Target, a peptidyl-prolyl cis-trans isomerase from Lygus hesperus: MAATLPKVYMQISHAGKPIGCITFSLYDDIAPLTAANFRFLAQGTKITPAINRPLTFCGSFFHRVIRNFMVQGGDITHFNGLGGYSIYGRLFKDENFAVLHDRAYLLSMANAGPHTNSSQFFITTKPCPHLNGKHVVFGEVCGGHHVVDYMQNVPTDTLFRPRQPLLVQECGLLSD

Starting design, a 63-residue minibinder: GMSEFFSKEERKEILEELLEVVKRHKGKFSRERMKKIVSLLREMFSEFPDEDYEKMGLSEYKE

Predicted complex (target, then binder):
Amino acid sequence: MAATLPKVYMQISHAGKPIGCITFSLYDDIAPLTAANFRFLAQGTKITPAINRPLTFCGSFFHRVIRNFMVQGGDITHFNGLGGYSIYGRLFKDENFAVLHDRAYLLSMANAGPHTNSSQFFITTKPCPHLNGKHVVFGEVCGGHHVVDYMQNVPTDTLFRPRQPLLVQECGLLSD
Amino acid sequence: GMSEFFSKEERKEILEELLEVVKRHKGKFSRERMKKIVSLLREMFSEFPDEDYEKMGLSEYKE
């Protein structure tokens, strides 16, 4: 009954140990279609016939972590940064660039160029103005900032892959 | 095209939920912005008829 749509949560583990919960407020008043995709994938879809598993962030990884820049996840098909899928199809258009990457803890769409949004996303850990006009910002962290700070500081290899998994152990919508 | 991951029935359920979200912005977004959002939805869900938008009171935002 709220005028606002539910927040999203992600329970994160590192090397198999829970490290906390990230909660997101989505900018439904700015990028409603981009926000809706994220919310649907947080709930998880039912079985998809082509891949015989649901499309969900649950069980996916934050596969790319760059300290003092961002943490990236949401590859729900390949789990390694090569994939992704959306409720609109494999790719969907950039909805708008109204929100700038002007601070840490913003939620933004990863992509491979114009109009290539799927499911991959990143959370900023500092201002990223070089991404303005290129990535759609559609929300922000509203709880669990310390979890994001932990995540950006995990050991990584030379390709910025965490040496131990950062797993989305559970995710969904928050009621209230 | 979404047939490889979602049935047409599932896509209709998704569209109906999205239209409920868009309907909540009626009167809050400008008319021009509502038209843009509805146009994007029609493009992404082009297999469904205008009747689905009429049921939600969104037919006035047809371009």
């Amino acid at each position: 009954m709220a005028a606002t749509l539910p927040k999203v949560y992600m329970q994160i583990s590192h090397a198999g140990k829970p490290i906390g919960c990230i909660t997101f407020s989505l900018y439904d008043d700015i990028a409603p279609l981009t926000a809706a995709n994220f919310r649907f994938l947080a709930q998880g879809t039912k079985i998809t016939p082509a891949i015989n598993r649901p499309l969900t962030f649950c069980g996916s990884f934050f596969h790319r972590v760059i300290r003092n820049f961002m943490v990236q996840g949401g590859d729900i098909t390949h789990f390694n940064g090569l994939g992704g899928y959306s409720i609109y199809g494999r790719l969907f258009k950039d909805e708008n660039f109204a929100v700038l990457h002007d601070r840490a803890y913003l939620l933004s769409m990863a992509n491979a160029g114009p109009h290539t949004n799927s499911s991959q996303f990143f959370i900023t850990t500092k201002p990223c103005p070089h991404l303005n006009g290129k990535h759609v910002v559609f929300g922000e962290v509203c709880g669990g900032h310390h979890v994001v700070d932990y995540m950006q500081n995990v050991p990584t290899d030379t390709l910025f892959r965490p040496r131990q998994p950062l797993l989305v152990q559970e995710c969904g919508l928050l009621s209230d | 095209g979404m047939s490889e991951f979602f049935s047409k029935e599932e896509r209709k359920e998704i569209l109906e939920e999205l239209l409920e979200v868009v309907k909540r912005h009626k009167g809050k977004f400008s008319r021009e912005r509502m038209k843009k959002i509805v146009s994007l939805l029609r493009e992404m869900f082009s297999e469904f008829p205008d009747e689905d938008y009429e049921k939600m009171g969104l037919s006035e935002y047809k371009e």

The site consists mostly of target loops. Phe40, Leu55, Tyr85, Ile87 and Tyr88 meet the binder's opening loop and first helix, while Leu33 and Lys93 face its second helix. The acidic Asp28 and Asp29 lie near the end of the first helix. All structures and binding effects described here are computed, not measured.

The first variant combines M2I and F29Y. The binder's Met2 rests on the target's Tyr88 and Gly89, and Phe29 on Asp29. The prediction puts it level with the starting design, which remains the current lead. Ile2 finds no lasting partner, while Tyr29 adds contact with the target's Pro32 and a hydrogen bond to the Asp28 backbone. Loss and gain may cancel.

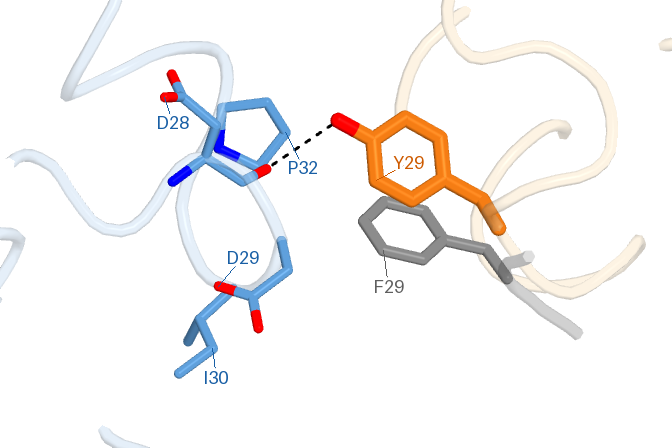
F29Y near Asp28, Asp29 and Pro32, with the old side chain gray, the new one orange and target residues blue. In every panel, a dashed line is a polar contact in that particular model; the text counts only contacts that most of the models share.

F6L shrinks a loop residue lying against the target's Thr45, Leu55 and Ile87. The predicted standing is essentially unchanged, and the substitution is not kept. Leucine reaches the same three residues, suggesting that an aromatic ring is not essential here.

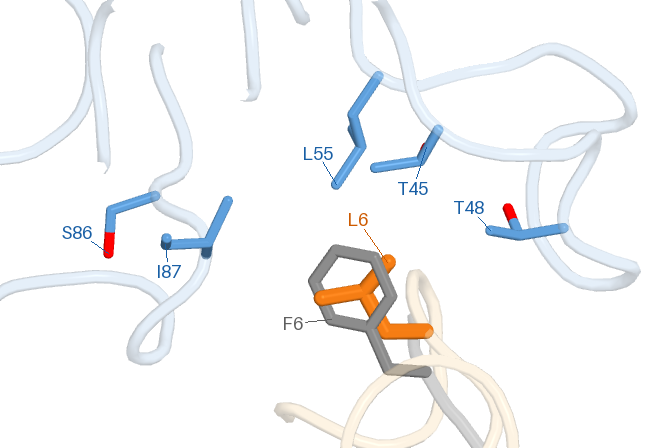
F6L among the target's Thr45, Leu55 and Ile87.

E43K reverses the charge of a second-helix glutamate that forms a salt bridge with the target's Lys93. This variant comes out behind in the prediction. It has no reliable pose, but replacing an attractive pair with two positive charges is a likely cause.

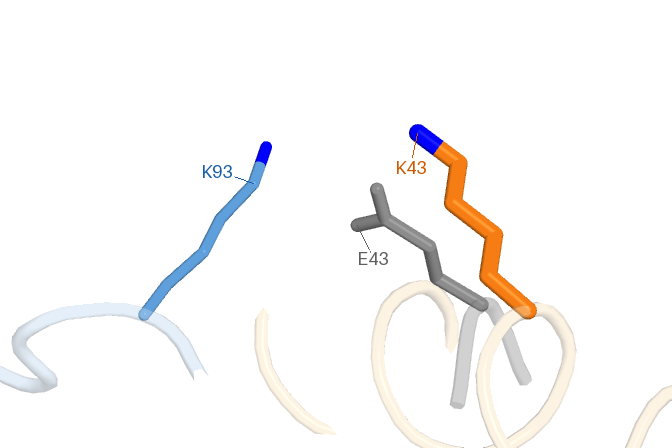
E43K beside the target's Lys93.

F5Y, E17F, L18Y and F29R arrive together. The binder's Phe5 touches the target's Thr48, Ile51, Leu55 and Tyr85; Glu17 and Leu18 share Phe40, Leu18 also meets Tyr88, and Phe29 lies on Asp29. The prediction places the combination behind the current lead. Its placement is uncertain, so no substitution can be singled out, though two new rings may crowd the target's Phe40.

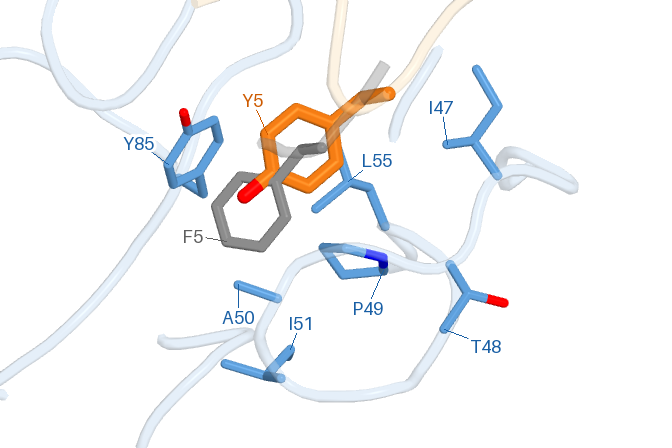
F5Y near the target's Thr48, Ile51, Leu55 and Tyr85.

F5Y alone adds a hydroxyl to the ring lying on the target's Thr48, Ile51, Leu55 and Tyr85. It comes out ahead in the prediction and becomes the current lead. Tyr5 sits against Leu55, Tyr85 and now Thr77, and the binder's Ser3 gains a hydrogen bond to Tyr85. A ring with a polar tip plausibly suits this partly polar patch, and the preceding setback probably involves the accompanying substitutions.

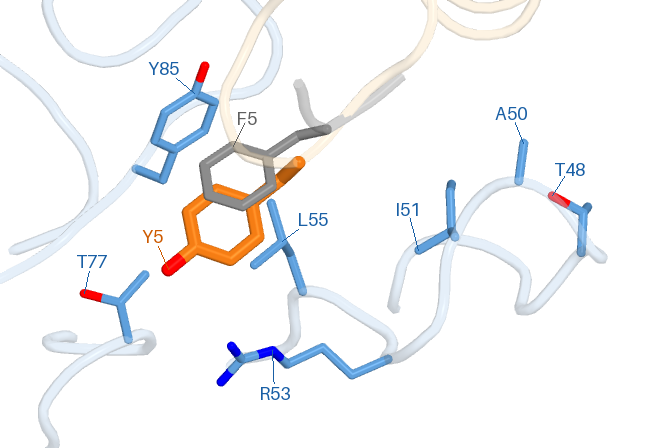
F5Y with the target's Leu55, Thr77 and Tyr85.

S3N and H25R follow. The binder's Ser3 holds that bond to the target's Tyr85, while His25 by now only grazes Asp28 and Pro32. In the prediction the pair comes out far ahead, and both are carried forward. Asn3 preserves the bond. Arg25 forms a salt bridge with the target's Asp29, hydrogen-bonds to the Ala3 backbone and touches Leu5. A long, positive side chain at this acidic patch is the likelier explanation, although neither substitution is tested alone.

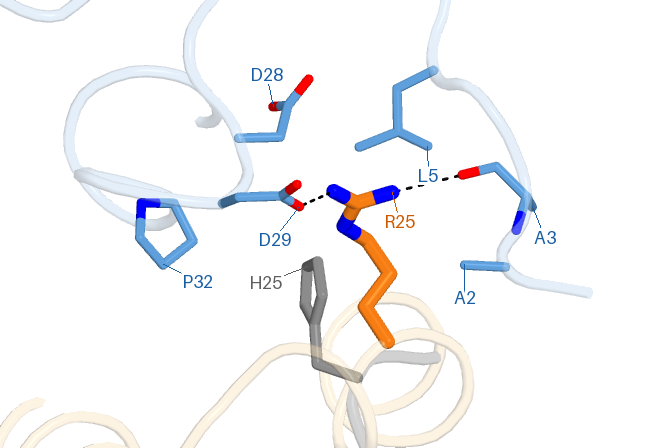
H25R near the target's Ala3, Leu5, Asp28 and Asp29.

K36H replaces a second-helix lysine with no persistent target contact. The variant falls far behind in the prediction. His36 hydrogen-bonds to the backbone of the target's Glu95, but the binder's Asn3 loses its bond to Tyr85 and Arg25 leaves Leu5. The new bond may come at the price of a shifted pose, and removing a positive charge near Glu95 may also cost something.

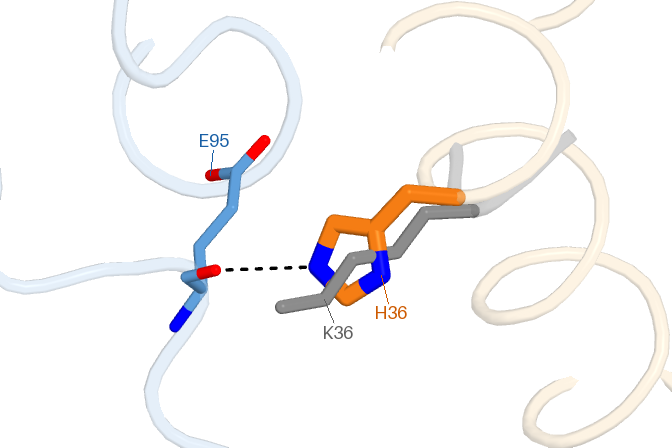
K36H beside the target's Glu95.

E17H and F45I alter two residues that lean on target rings, Glu17 on Phe40 and Phe45 on Tyr88. Together they come out far behind in the prediction. His17 still reaches Phe40, but Ile45 loses hold of Tyr88, and the binder's Asn3 and Tyr5 lose hydrogen bonds. The missing ring at position 45 is a plausible, unisolated cause.

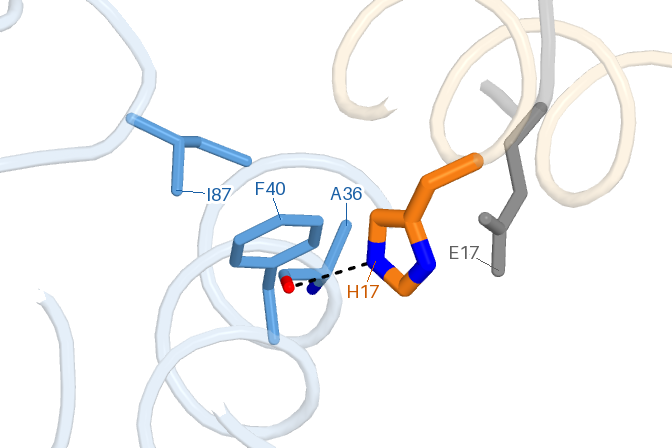
E17H near the target's Ala36, Phe40 and Ile87.

The next variant carries E10Q, L18V, V21I and K62L. In the first helix, Glu10 touches the target's Lys46, Leu18 meets Phe40 and Ile87, and Val21 meets Leu5; Lys62 has no regular partner. The prediction puts the set ahead, making it the current lead. Gln10 hydrogen-bonds to the target's Ile47 backbone, and the binder's Phe6 gains Thr48. Val18 and Ile21 only brush the target, Leu62 stays clear, and a few contacts elsewhere lapse. The helix may seat better, but the contacts do not clearly explain the gain.

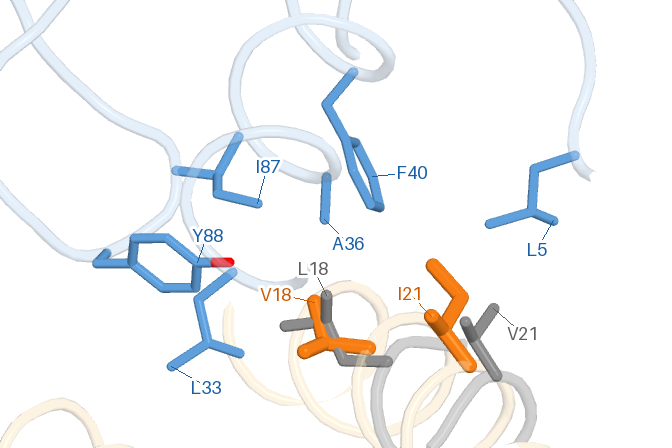
L18V and V21I facing the target's Leu5, Ala36, Phe40 and Ile87.

V18M and R25Y replace a valine that skims the target's Leu33, Phe40, Ile87 and Tyr88, and the arginine that touches Asp28 and pairs with Asp29. The predicted result is far behind the current lead. Met18 settles against the target's Ala36, Ile87 and Tyr88, while neutral Tyr25 makes only glancing contact. The extra packing seems unable to repay the lost salt bridge, or may itself be unwelcome.

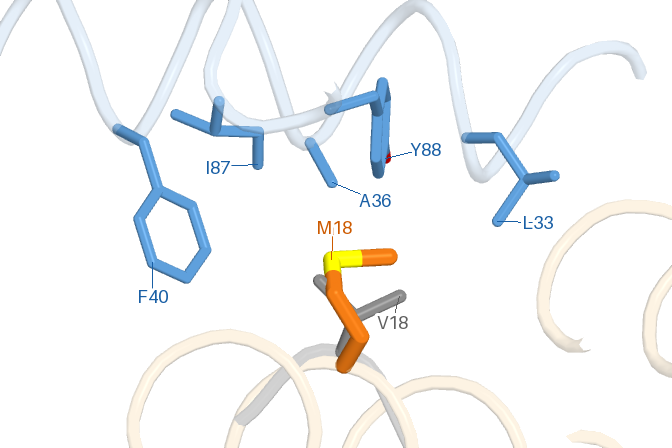
V18M among the target's Ala36, Ile87 and Tyr88.

N3E, Q10E, I14L and V18F are made together. The binder's Asn3 bonds through its backbone to the target's Tyr85, and Gln10 to the Ile47 backbone; Ile14 rests on Phe40 and Ile87, which Val18 touches lightly. This variant lands far behind in the prediction, without a dependable pose. Phe18 may be too bulky, and glutamate lacks the amide with which Gln10 can donate a hydrogen bond, but the cause is unresolved.

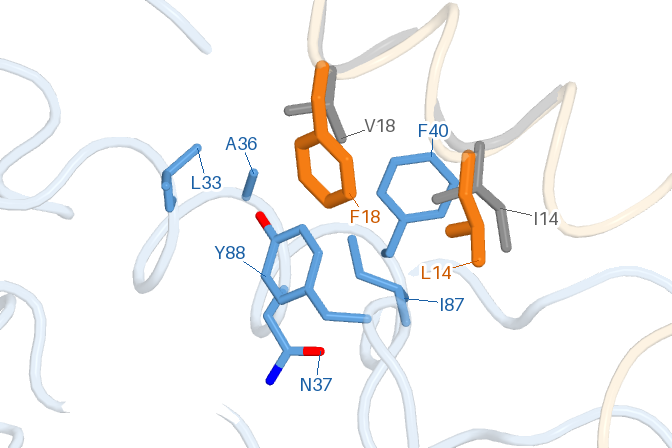
V18F and I14L, laid onto the earlier design's pose, near the target's Phe40, Ile87 and Tyr88.

K36H returns on the current lead, where Lys36 just brushes the target's Glu95. Again it comes out behind in the prediction, though by less. His36 is equally marginal, while the distant Phe6 changes partners and Gln10 loses its bond to the target's Ile47. Both tests suggest that lysine helps indirectly, perhaps through longer-range attraction to Glu95.

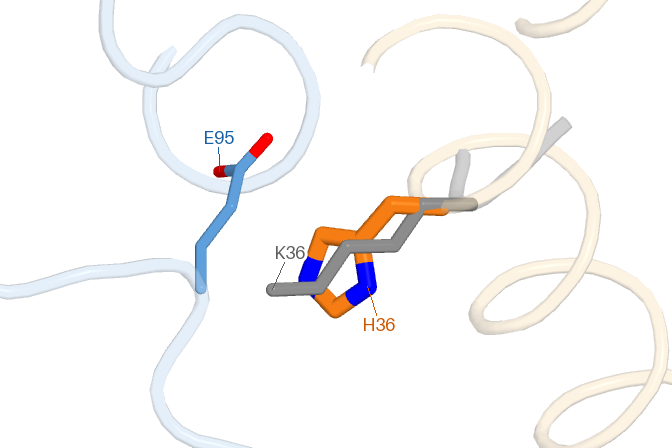
K36H with the target's Glu95.

E4S, I14D, I21T and K28N form the next set. The binder's Glu4 grazes the target's Ala50 and Tyr85, Ile14 lies on Phe40 and Ile87, Ile21 skims Leu5 and Ala36, and Lys28 meets Asp29. The prediction leaves this variant far behind, with no trustworthy pose. Aspartate at 14 would press a charge against a nonpolar surface, and Asn28 removes a positive charge beside the target's Asp29; either could contribute.

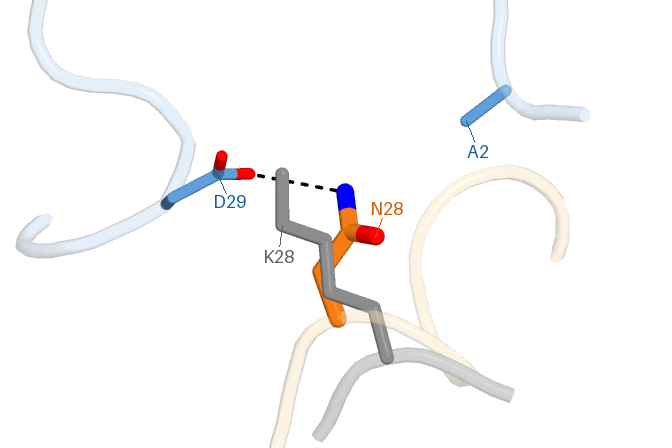
K28N near the target's Ala2 and Asp29.

Another variant joins F6W, E13I, I14K and R24K. The binder's Phe6 spans the target's Thr45, Thr48, Leu55, Tyr85 and Ile87; Glu13 pairs with Lys46, Ile14 covers Phe40 and Ile87, and Arg24 brushes the target's N-terminus. It comes out far behind in the prediction. Trp6 keeps its partners and adds a bond to the Ser86 backbone, but Ile13 and Lys24 disengage and Lys14 leaves Phe40. The lost salt bridge and nonpolar packing probably outweigh any gain.

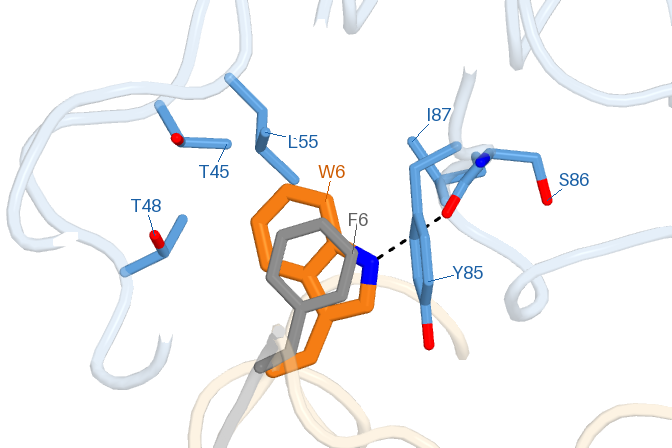
F6W among the target's Thr45, Leu55, Tyr85, Ser86 and Ile87.

Y5N, E17K, R25Y and R33K span the interface. The binder's Tyr5 now covers the target's Thr48, Ile51, Leu55, Thr77 and Tyr85, and Glu17 meets Phe40. Arg25 pairs with Asp29, and Arg33 bonds to the Asp29 and Ile30 backbone. In the prediction, the set finishes behind. Lys17 and Lys33 largely preserve their contacts, but Asn5 loses its grip, Tyr25 cannot form the salt bridge, and the binder's Glu13 parts from the target's Lys46. The losses at 5 and 25 are likely contributors.

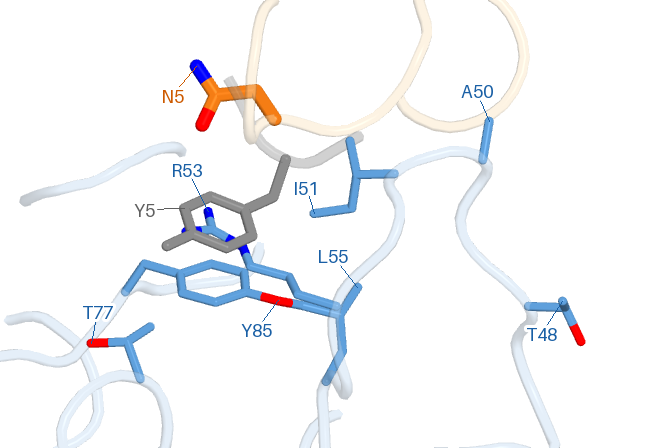
Y5N near the target's Ile51, Leu55, Thr77 and Tyr85.

S7G, R11E, R25Y and F45L are combined. The binder's Ser7 grazes the target's Pro49, Arg11 bonds to the Tyr88 backbone, Arg25 pairs with Asp29, and Phe45 rests on Tyr88. The prediction puts this variant far behind. Leu45 retains Tyr88, but Gly7 makes no lasting contact, Glu11 loses the hydrogen bond and Tyr25 the salt bridge. Removing both arginines probably matters, and leaves the binder more negative against an acidic patch.

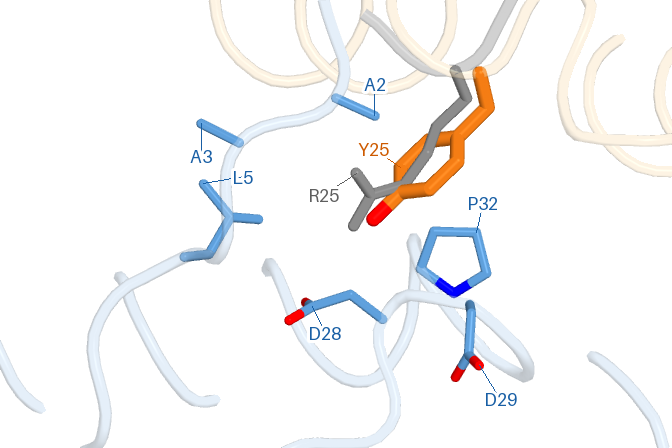
R25Y near the target's Asp28 and Asp29.

The best design carries S3N, F5Y, E10Q, L18V, V21I, H25R and K62L. It comes out far ahead of the start in the prediction, with a confidently modelled interface.

Final design: GMNEYFSKEQRKEILEEVLEIVKRRKGKFSRERMKKIVSLLREMFSEFPDEDYEKMGLSEYLE

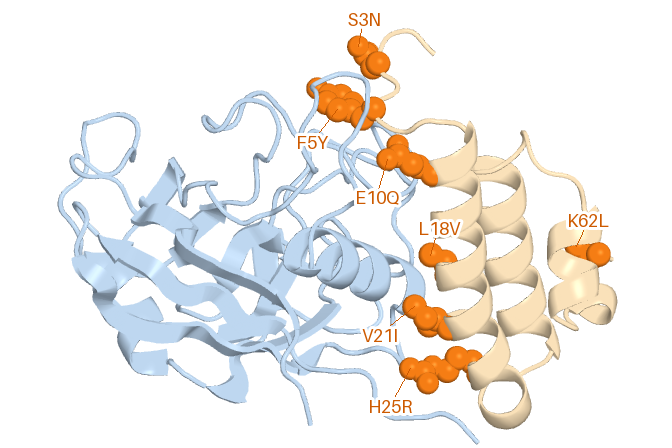
The final complex, with the target pale blue, the binder pale orange and side chains that differ from the start as orange spheres.

The predictions favor a binder with nonpolar packing supported by matched charges. Tyrosine at 5 suits the target's Leu55, Thr77 and Tyr85, beside a hydrophobic residue at 6. Ile14 covers the target's Phe40 and Ile87, the binder's Ile37, Leu40 and Leu41 cover Leu33, and Met44 and Phe45 cover Tyr88. Around these, the favored pairs are the binder's Arg25 with the target's Asp29, Glu43 with Lys93, and Glu13 with Lys46, while the binder's Gln10, Arg11 and Arg33 bond to the target's backbone.

Single substitutions argue against lysine at 43 and histidine at 36. Less certainly, because the evidence comes from combined substitutions, the predictions disfavor a charge at 14, a bulky residue at 18, tyrosine at 25 and loss of the ring at 5 or 45.